# A nanobody against a Paenibacillus phage tail protein

The target was a phage tail protein from Paenibacillus, possibly a single domain of it. All structures and outcomes here came from a structure prediction model, and none was tested experimentally.

Target sequence: MSNSLGGLREARANLRRLESTIPRAVNAAINRAGQMVKTEATRQVRETYTVKAKSVNEQIQIRRSSPSTLSLRLSSKGGNLPLIRFKTSPSKPPAKQPRVLKAEVKKGVRKPIKGAFVTQVGGHVGVLKRVGRARLPIKELYGPAVPVMLDNEEIRDKLEQVARRSLEDRLEHEMRRLTGGST

Starting nanobody: QVQLVESGGGSVQPGESLRLSCQASGRILNIYSMAWYRQAPGKQRELVARILGDSSFNYGDSAWGRFTISRDNTRNTVYLQMTSLNVEDTAVYYCNGNPGIITLGPDDGDYWGRGTQVTVSS

Co-folded model of the target and the binder:
Amino acid sequence: MSNSLGGLREARANLRRLESTIPRAVNAAINRAGQMVKTEATRQVRETYTVKAKSVNEQIQIRRSSPSTLSLRLSSKGGNLPLIRFKTSPSKPPAKQPRVLKAEVKKGVRKPIKGAFVTQVGGHVGVLKRVGRARLPIKELYGPAVPVMLDNEEIRDKLEQVARRSLEDRLEHEMRRLTGGST
Amino acid sequence: QVQLVESGGGSVQPGESLRLSCQASGRILNIYSMAWYRQAPGKQRELVARILGDSSFNYGDSAWGRFTISRDNTRNTVYLQMTSLNVEDTAVYYCNGNPGIITLGPDDGDYWGRGTQVTVSS
Repeated sequence: MSNSLGGLREARANLRRLESTIPRAVNAAINRAGQMVKTEATRQVRETYTVKAKSVNEQIQIRRSSPSTLSLRLSSKGGNLPLIRFKTSPSKPPAKQPRVLKAEVKKGVRKPIKGAFVTQVGGHVGVLKRVGRARLPIKELYGPAVPVMLDNEEIRDKLEQVARRSLEDRLEHEMRRLTGGST
Repeated sequence: QVQLVESGGGSVQPGESLRLSCQASGRILNIYSMAWYRQAPGKQRELVARILGDSSFNYGDSAWGRFTISRDNTRNTVYLQMTSLNVEDTAVYYCNGNPGIITLGPDDGDYWGRGTQVTVSS
């Protein structure tokens, strides 16, 4: 049971009190709240980083609840994201490469990357840079993975707040439905 | 699967220090946050200290200023350095690990150790 920074203590107690009586309603509330928390996690990442929402969503996993488990786990795993998934200038292979490619991984922090360029590589667009002075070899550049971007106490606190409110709202809705729609 | 084993508890006198260790089986890097909780007789379990993967941390009300949490990912170990201990710190101390960002449900879905006893007495 967690009760540190406003946590989910009361919400968990409510779920435990109701789990044997209305397990399908509890399950529905949990899964609804889980989706709302996933949406908020993506929003929180994108408030700081220029990463595309699709790239964030691909690295956030939900293990959904069932009436027999009554447990949903939101987690994040994945590798570093290709730099092209962030804001870059240019963002597509240009007819003429500029002198300096610029990348904005964190919002408001735009950095030049000397020697980098945007081109097609193996069926996708990427930001590449030569390893040495020779024309080859080249390597693709990467930004942080979503787990790294989510590793933030302020984001955790916000997600717990959204979870708490979502669970409360959903349980009230289900209780009203089960008691005839007016209480 | 992660198992957490606490060590370093024992009996000490007021004003002394103890260092608790929590050894995780498997990769501690797969655990999003680690924490120490404690439970005194007749009281609810309470947070003592928490550490995230980036070494950020929060302290519980009762541990403010006297306790320090740290994490050694190469040894799969989390530590709680306790100083200036007093009788009110007597409790079972539990290691906790959260393997995801958040778990929704009646249970928190965390890993818990068996606990280690800390006794502070004259």

Residues are numbered sequentially along each chain, without an antibody numbering scheme, and every swap is in the binder.

The starting design held the target mainly through CDR3, which lay along a target strand. Binder I101 and I102 made backbone hydrogen bonds with target L74, and binder L104 did so with target L72. Farther along the loop, binder residues reached target R12 and R16, with D107 forming a salt bridge to the latter. In CDR2, R50 sat near the like charge of target R156. Each mutant was compared with the parent sequence, meaning the best design up to that point.

## 1. Y32D and I102Y

In CDR1, Y32 grazed target L150 and R156. In CDR3, I102 packed against target L8, L74 and E160.

The mutant was predicted to bind much more weakly and was discarded. It had no reliable pose. Tyrosine may have been too bulky beside the paired strand, though the new charge at 32 could also have been responsible.

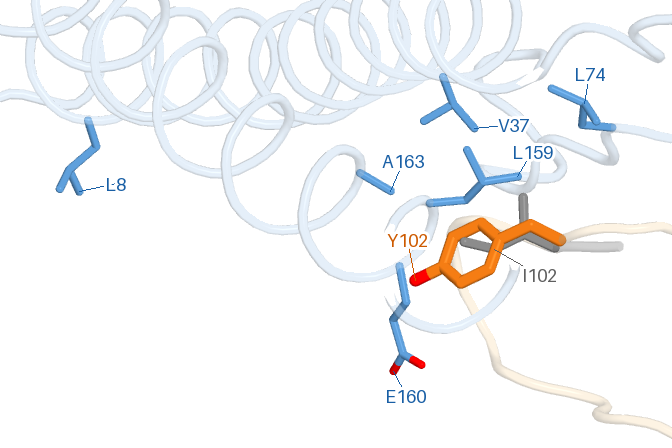
I102Y near target L8, L74 and E160, with the old side chain gray, the new one orange and target residues blue. Throughout, dashed lines are the polar contacts of just the one model drawn; a bond that most other predictions lack is treated as absent in the text.

## 2. Y32T and I101Y

Besides its backbone bond, I101 rested against target L74, S75 and S76, while Y32 had only its light contacts.

Predicted binding was far weaker, and the parent sequence stayed. The model could not place this mutant with confidence. An aromatic ring at 101 might have crowded the strand, but its effect could not be separated from that of removing Y32.

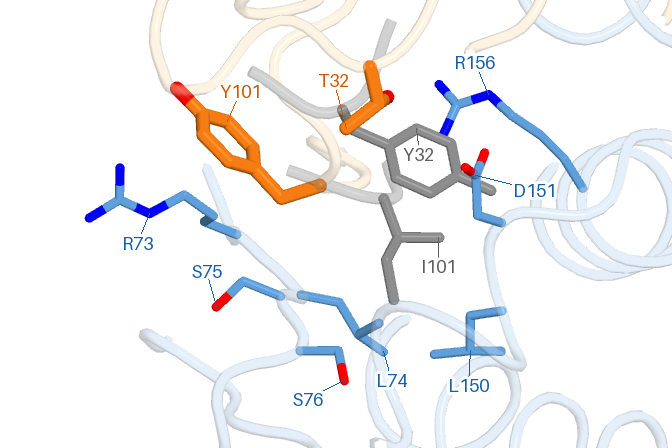
I101Y and Y32T beside target L74, S75, S76 and L150.

## 3. F57L and D108S

F57 in CDR2 had no lasting contact with the target, whereas D108 in CDR3 lay against target R12.

This pair was predicted to bind more weakly and was not kept. Neither new residue held a steady contact, and binder G105 lost its hydrogen bond to R12. Binder I102 traded target L8 and L74 for V37 and L159. Removing an acid beside an arginine plausibly loosened the loop.

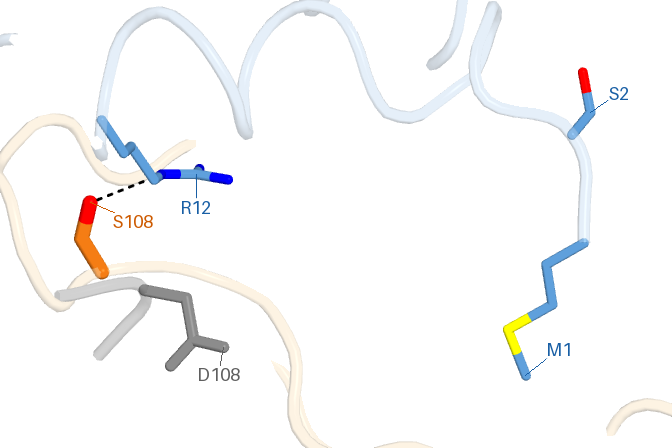
D108S with target M1, S2 and R12.

## 4. Y32H and T103W

The backbone of T103 in CDR3 accepted a hydrogen bond from target R12, and Y32 still only brushed L150 and R156.

Predicted binding was weaker, so both swaps were dropped. No dependable pose emerged, leaving the cause open. Tryptophan may have been hard to fit amid the strand-pairing residues.

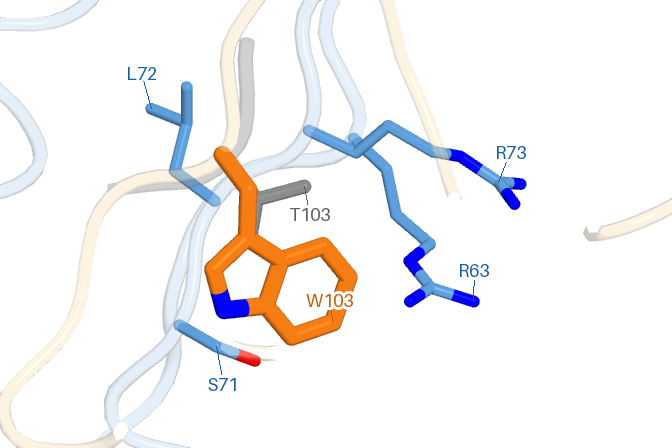
T103W near target R63, S71, L72 and R73.

## 5. D54N and G100S

D54 in CDR2 made no steady contact, and G100 in CDR3 just reached target L74 and S75.

The mutant was predicted to bind more tightly and became the parent sequence. Its pose shifted: S100 packed against target R73, and N54 lightly touched G78 and P147. Binder Y32 now rested on target P147 and hydrogen-bonded to its backbone, while binder R50 formed a salt bridge with target D151. These gains apparently outweighed the loss of I102's contact with L8 and of the bonds from T103 and G105 to R12. Either swap could have prompted the move.

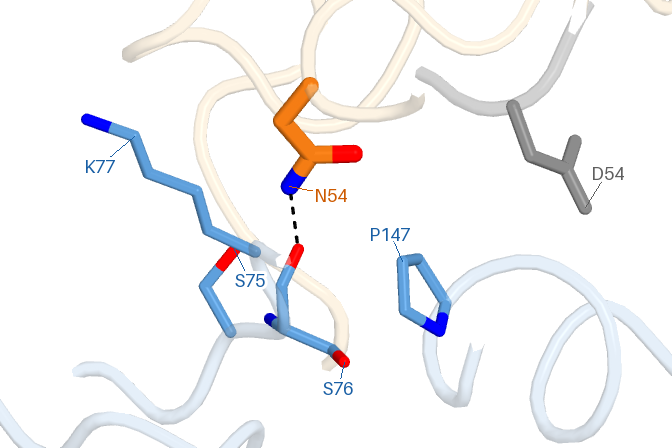
D54N with target S75, S76, K77 and P147, shown with the two binders superposed.

## 6. L104P and Y111L

L104 lay against target A33, L72 and A163, with its backbone bonded to L72. Y111, also in CDR3, skimmed target R73.

Predicted binding became much weaker, and the mutant, which lacked a credible pose, was set aside. Proline has no backbone NH to donate, so it probably disrupted the strand pairing, although Y111L may have contributed.

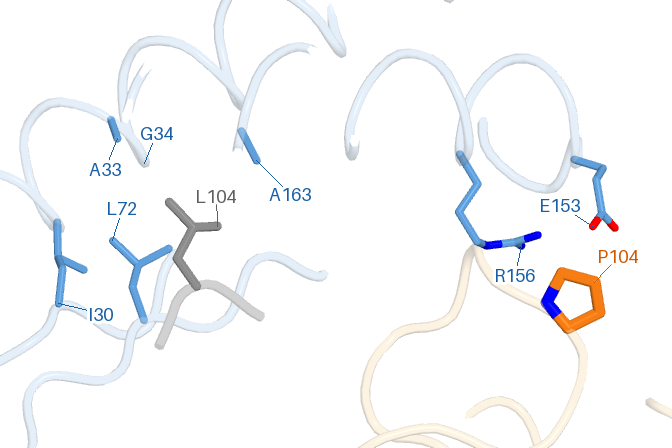
L104P among target I30, A33, L72 and A163, in an overlay of mutant and parent.

## 7. L104G and G105W

These swaps replaced L104, seated between the target's strand and helices, and its neighbour G105, which grazed target L70 and S71.

The parent sequence stood, as this mutant was predicted to bind far more weakly. Its position on the target was uncertain. Glycine would have left the hydrophobic site empty and the backbone more flexible, and tryptophan one position along seemed unable to compensate.

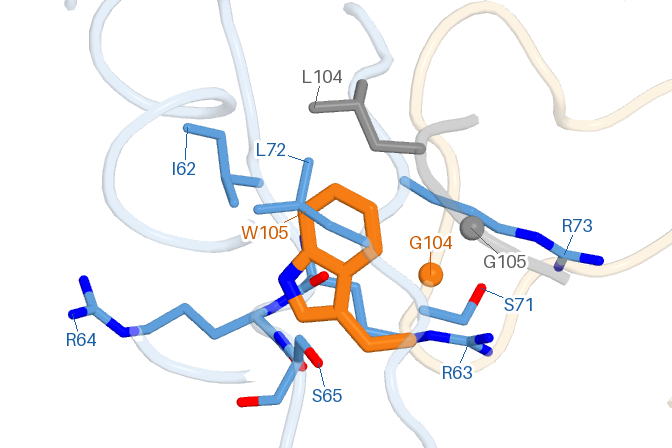
L104G and G105W near target R63, S71, L72 and R73, in an overlay of mutant and parent.

## 8. L104S and P106F

L104 supplied the nonpolar contact with target A33, L72 and A163, and the backbone of P106 hydrogen-bonded to target S71.

Again predicted binding was much weaker, with no trustworthy pose, and neither swap was retained. A small, polar serine would suit that greasy site poorly. The pattern across mutants suggested a need for hydrophobic bulk at 104, though each had carried a second swap.

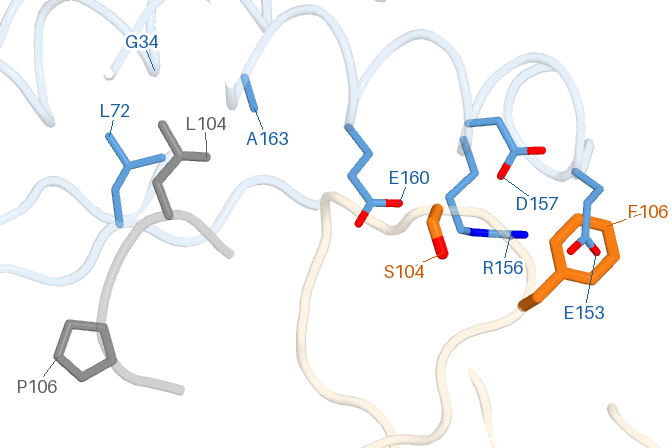
L104S and P106F near target G34, L72, E160 and A163, in an overlay of mutant and parent.

## 9. Y32N and I101V

Y32 packed on target P147 and bonded to its backbone, while I101 touched target L74, S75 and L150.

This mutant was predicted to bind more weakly and went no further. N32 contacted S75 instead of P147. V101 kept the backbone pairing and gained a backbone bond to R156, but no longer reached L150. Both shorter side chains had thus withdrawn from the target helix, a likely cause of the decline.

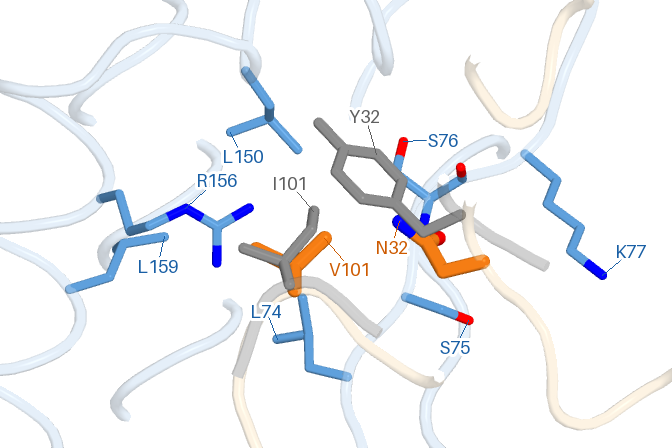
I101V and Y32N with target L74, S75, L150 and R156.

## 10. Y32K and L52D

Both old residues leaned on target P147, and L52 in CDR2 also covered V148 and D151.

Predicted binding was far weaker, leaving the parent sequence in place. The model found no convincing pose. Two charges had been brought to a largely nonpolar patch, and the aspartate may also have been repelled by target D151.

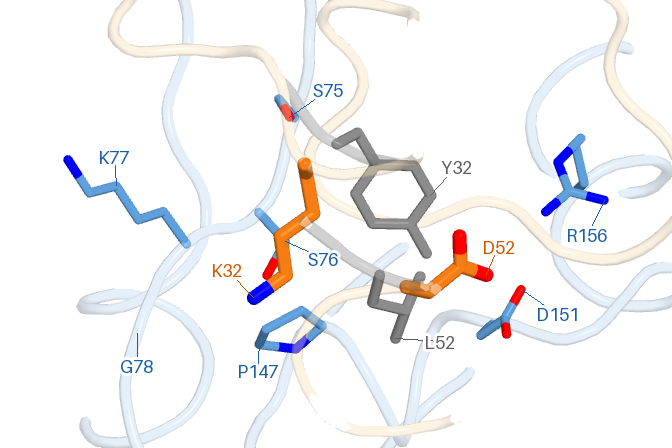
Y32K and L52D near target P147, D151 and R156, in an overlay of mutant and parent.

## 11. L52F and G53S

L52 lay over target P147, V148 and D151, and the adjacent G53 had no stable contact.

Predicted binding was stronger, and both swaps entered the parent sequence. F52 covered the same residues, S53 brushed target S76 and K77, and binder R50 was no longer close to target R156. A broader nonpolar face, a less flexible CDR2 or reduced charge repulsion could each have helped.

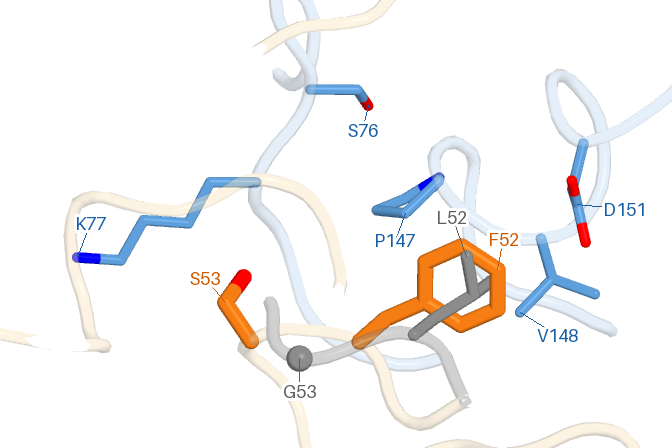
L52F and G53S with target S76, K77, P147, V148 and D151.

## 12. S56M and I101T

S56 in CDR2 lightly touched target N80 and V148. I101 packed along target L74 to S76 and against L150.

The mutant was predicted to bind much more weakly and was rejected. No reliable pose was available to explain why. Threonine keeps isoleucine's branching but is shorter and polar, which would plausibly spoil the contact with L150; methionine might also have crowded its site.

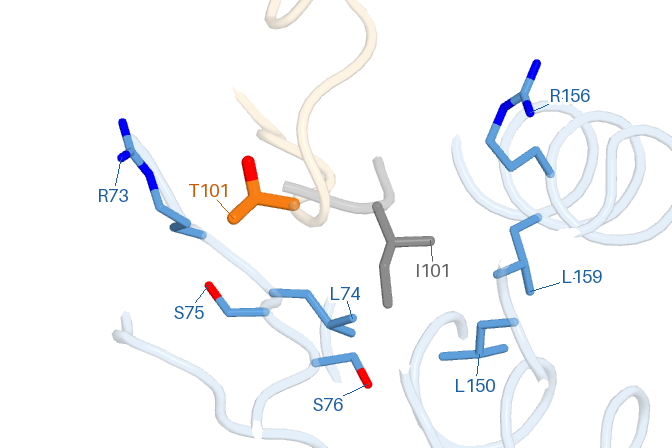
I101T beside target L74, S75, S76 and L150.

## 13. N58S and L104F

N58 in CDR2 hydrogen-bonded to target D151, and L104 occupied its site by target A33, L72 and A163.

Predicted binding was weaker, so the parent sequence was unchanged. S58 kept the bond, and F104 additionally reached target I30, G34 and L167. However, binder I101 lost its packing on L150, I102 its packing on L74, and P106 its bond to S71, despite a new salt bridge from D107 to target R73. The larger ring may have gained contacts by displacing its neighbours.

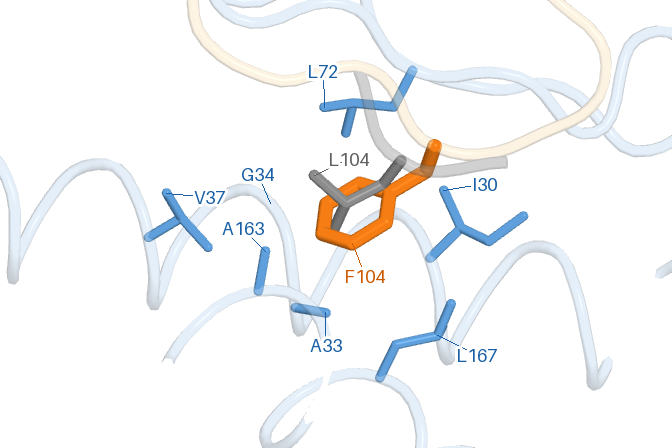
L104F among target I30, A33, G34, L72, A163 and L167.

## 14. Y32A and S100K

Y32 rested on target S76 and P147, bonding to the latter's backbone, and S100 lay against target R73.

This pair was predicted to bind far more weakly and was abandoned. A32 barely reached S76, while K100 remained against R73. Binder I102 lost target L159, and T103 lost R73. Removing the tyrosine's contacts and placing lysine beside arginine were both plausible costs.

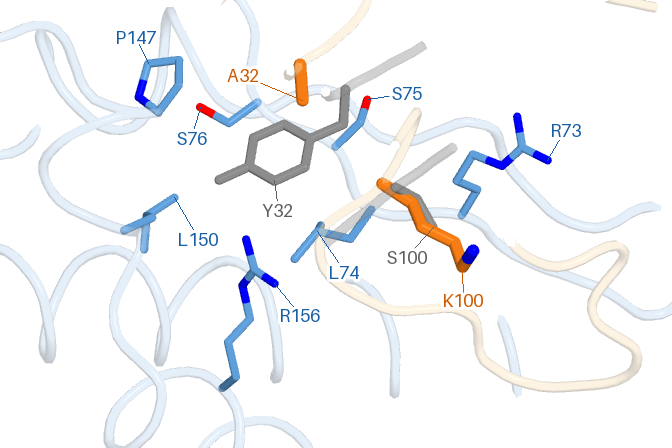
Y32A and S100K with target R73, S76 and P147.

## 15. L29S and P99K

L29 in CDR1 grazed target K77, and P99 in CDR3 packed against target R73.

Predicted binding proved much weaker, and the swaps were not carried forward. S29 had no steady contact, and K99 scarcely touched R73. The pose moved, taking binder Y32 from target P147 to S75 and K77 and pulling F52 off D151, although binder Y37 gained a bond to D151. Charge repulsion or the loss of proline's rigidity may have unsettled the loop.

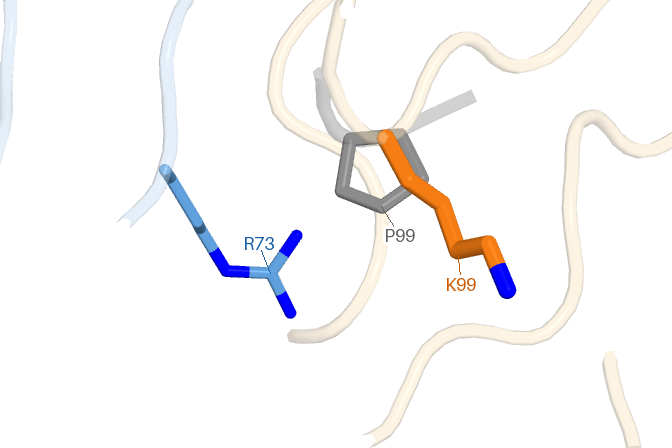
P99K next to target R73.

## 16. L104I and P106V

L104 contacted target A33, L72 and A163, while P106 lay against target S71 and bonded to it through its backbone.

The mutant was predicted to bind more tightly and replaced the parent sequence. I104 kept the old contacts and added target I30 and V37. V106 retained the S71 bond, packed on L70 and made a new backbone bond with it, though binder T103 lost its contact with R73. Both new residues are β-branched and suit an extended strand, and valine supplies the NH that proline lacks. Better packing and longer pairing probably acted together.

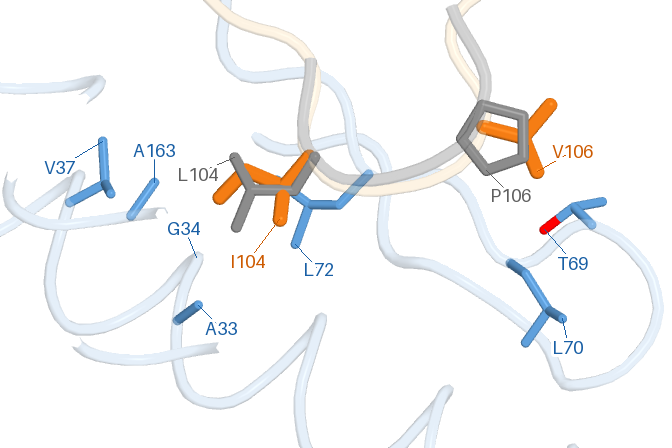
L104I and P106V with target A33, V37, L70, L72 and A163.

## The resulting design

The best design carried L52F, G53S, D54N, G100S, L104I and P106V. It was predicted to bind far more tightly than the start, with a confidently modelled interface.

Final nanobody: QVQLVESGGGSVQPGESLRLSCQASGRILNIYSMAWYRQAPGKQRELVARIFSNSSFNYGDSAWGRFTISRDNTRNTVYLQMTSLNVEDTAVYYCNGNPSIITIGVDDGDYWGRGTQVTVSS

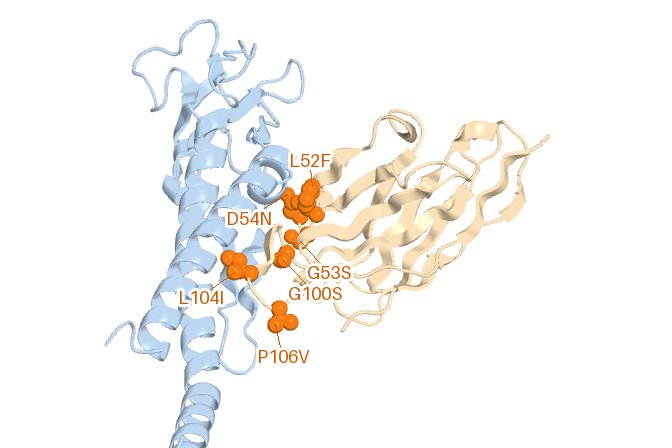
The whole final complex, with the target pale blue, the binder pale orange and the side chains that differ from the start as orange spheres.

## What this target wants from a binder

The predictions favored a CDR3 that paired its backbone with target L70, L72 and L74 through binder positions 106, 104, 102 and 101. Branched aliphatic side chains suited these positions: isoleucine at 101 reaching target L150, at 102 meeting L159, and at 104 fitting among I30, A33, V37 and A163, with valine at 106.

They also favored a second contact area around target P147, V148 and D151. Binder Y32 and F52 provided aromatic packing there, while R50 and N58 supplied a salt bridge and a hydrogen bond to D151. Nearby, the small polar binder residues S53, N54 and S56 met the target loop from K77 to N80.

The predictions argued against replacing Y32, placing aspartate at 52, or putting lysine at 99 or 100 beside target R73. Shorter or aromatic residues at 101, tyrosine at 102, and proline, glycine, serine or phenylalanine at 104 also fared poorly. Because swaps always came in pairs, these preferences rest on patterns across mutants rather than on isolated effects.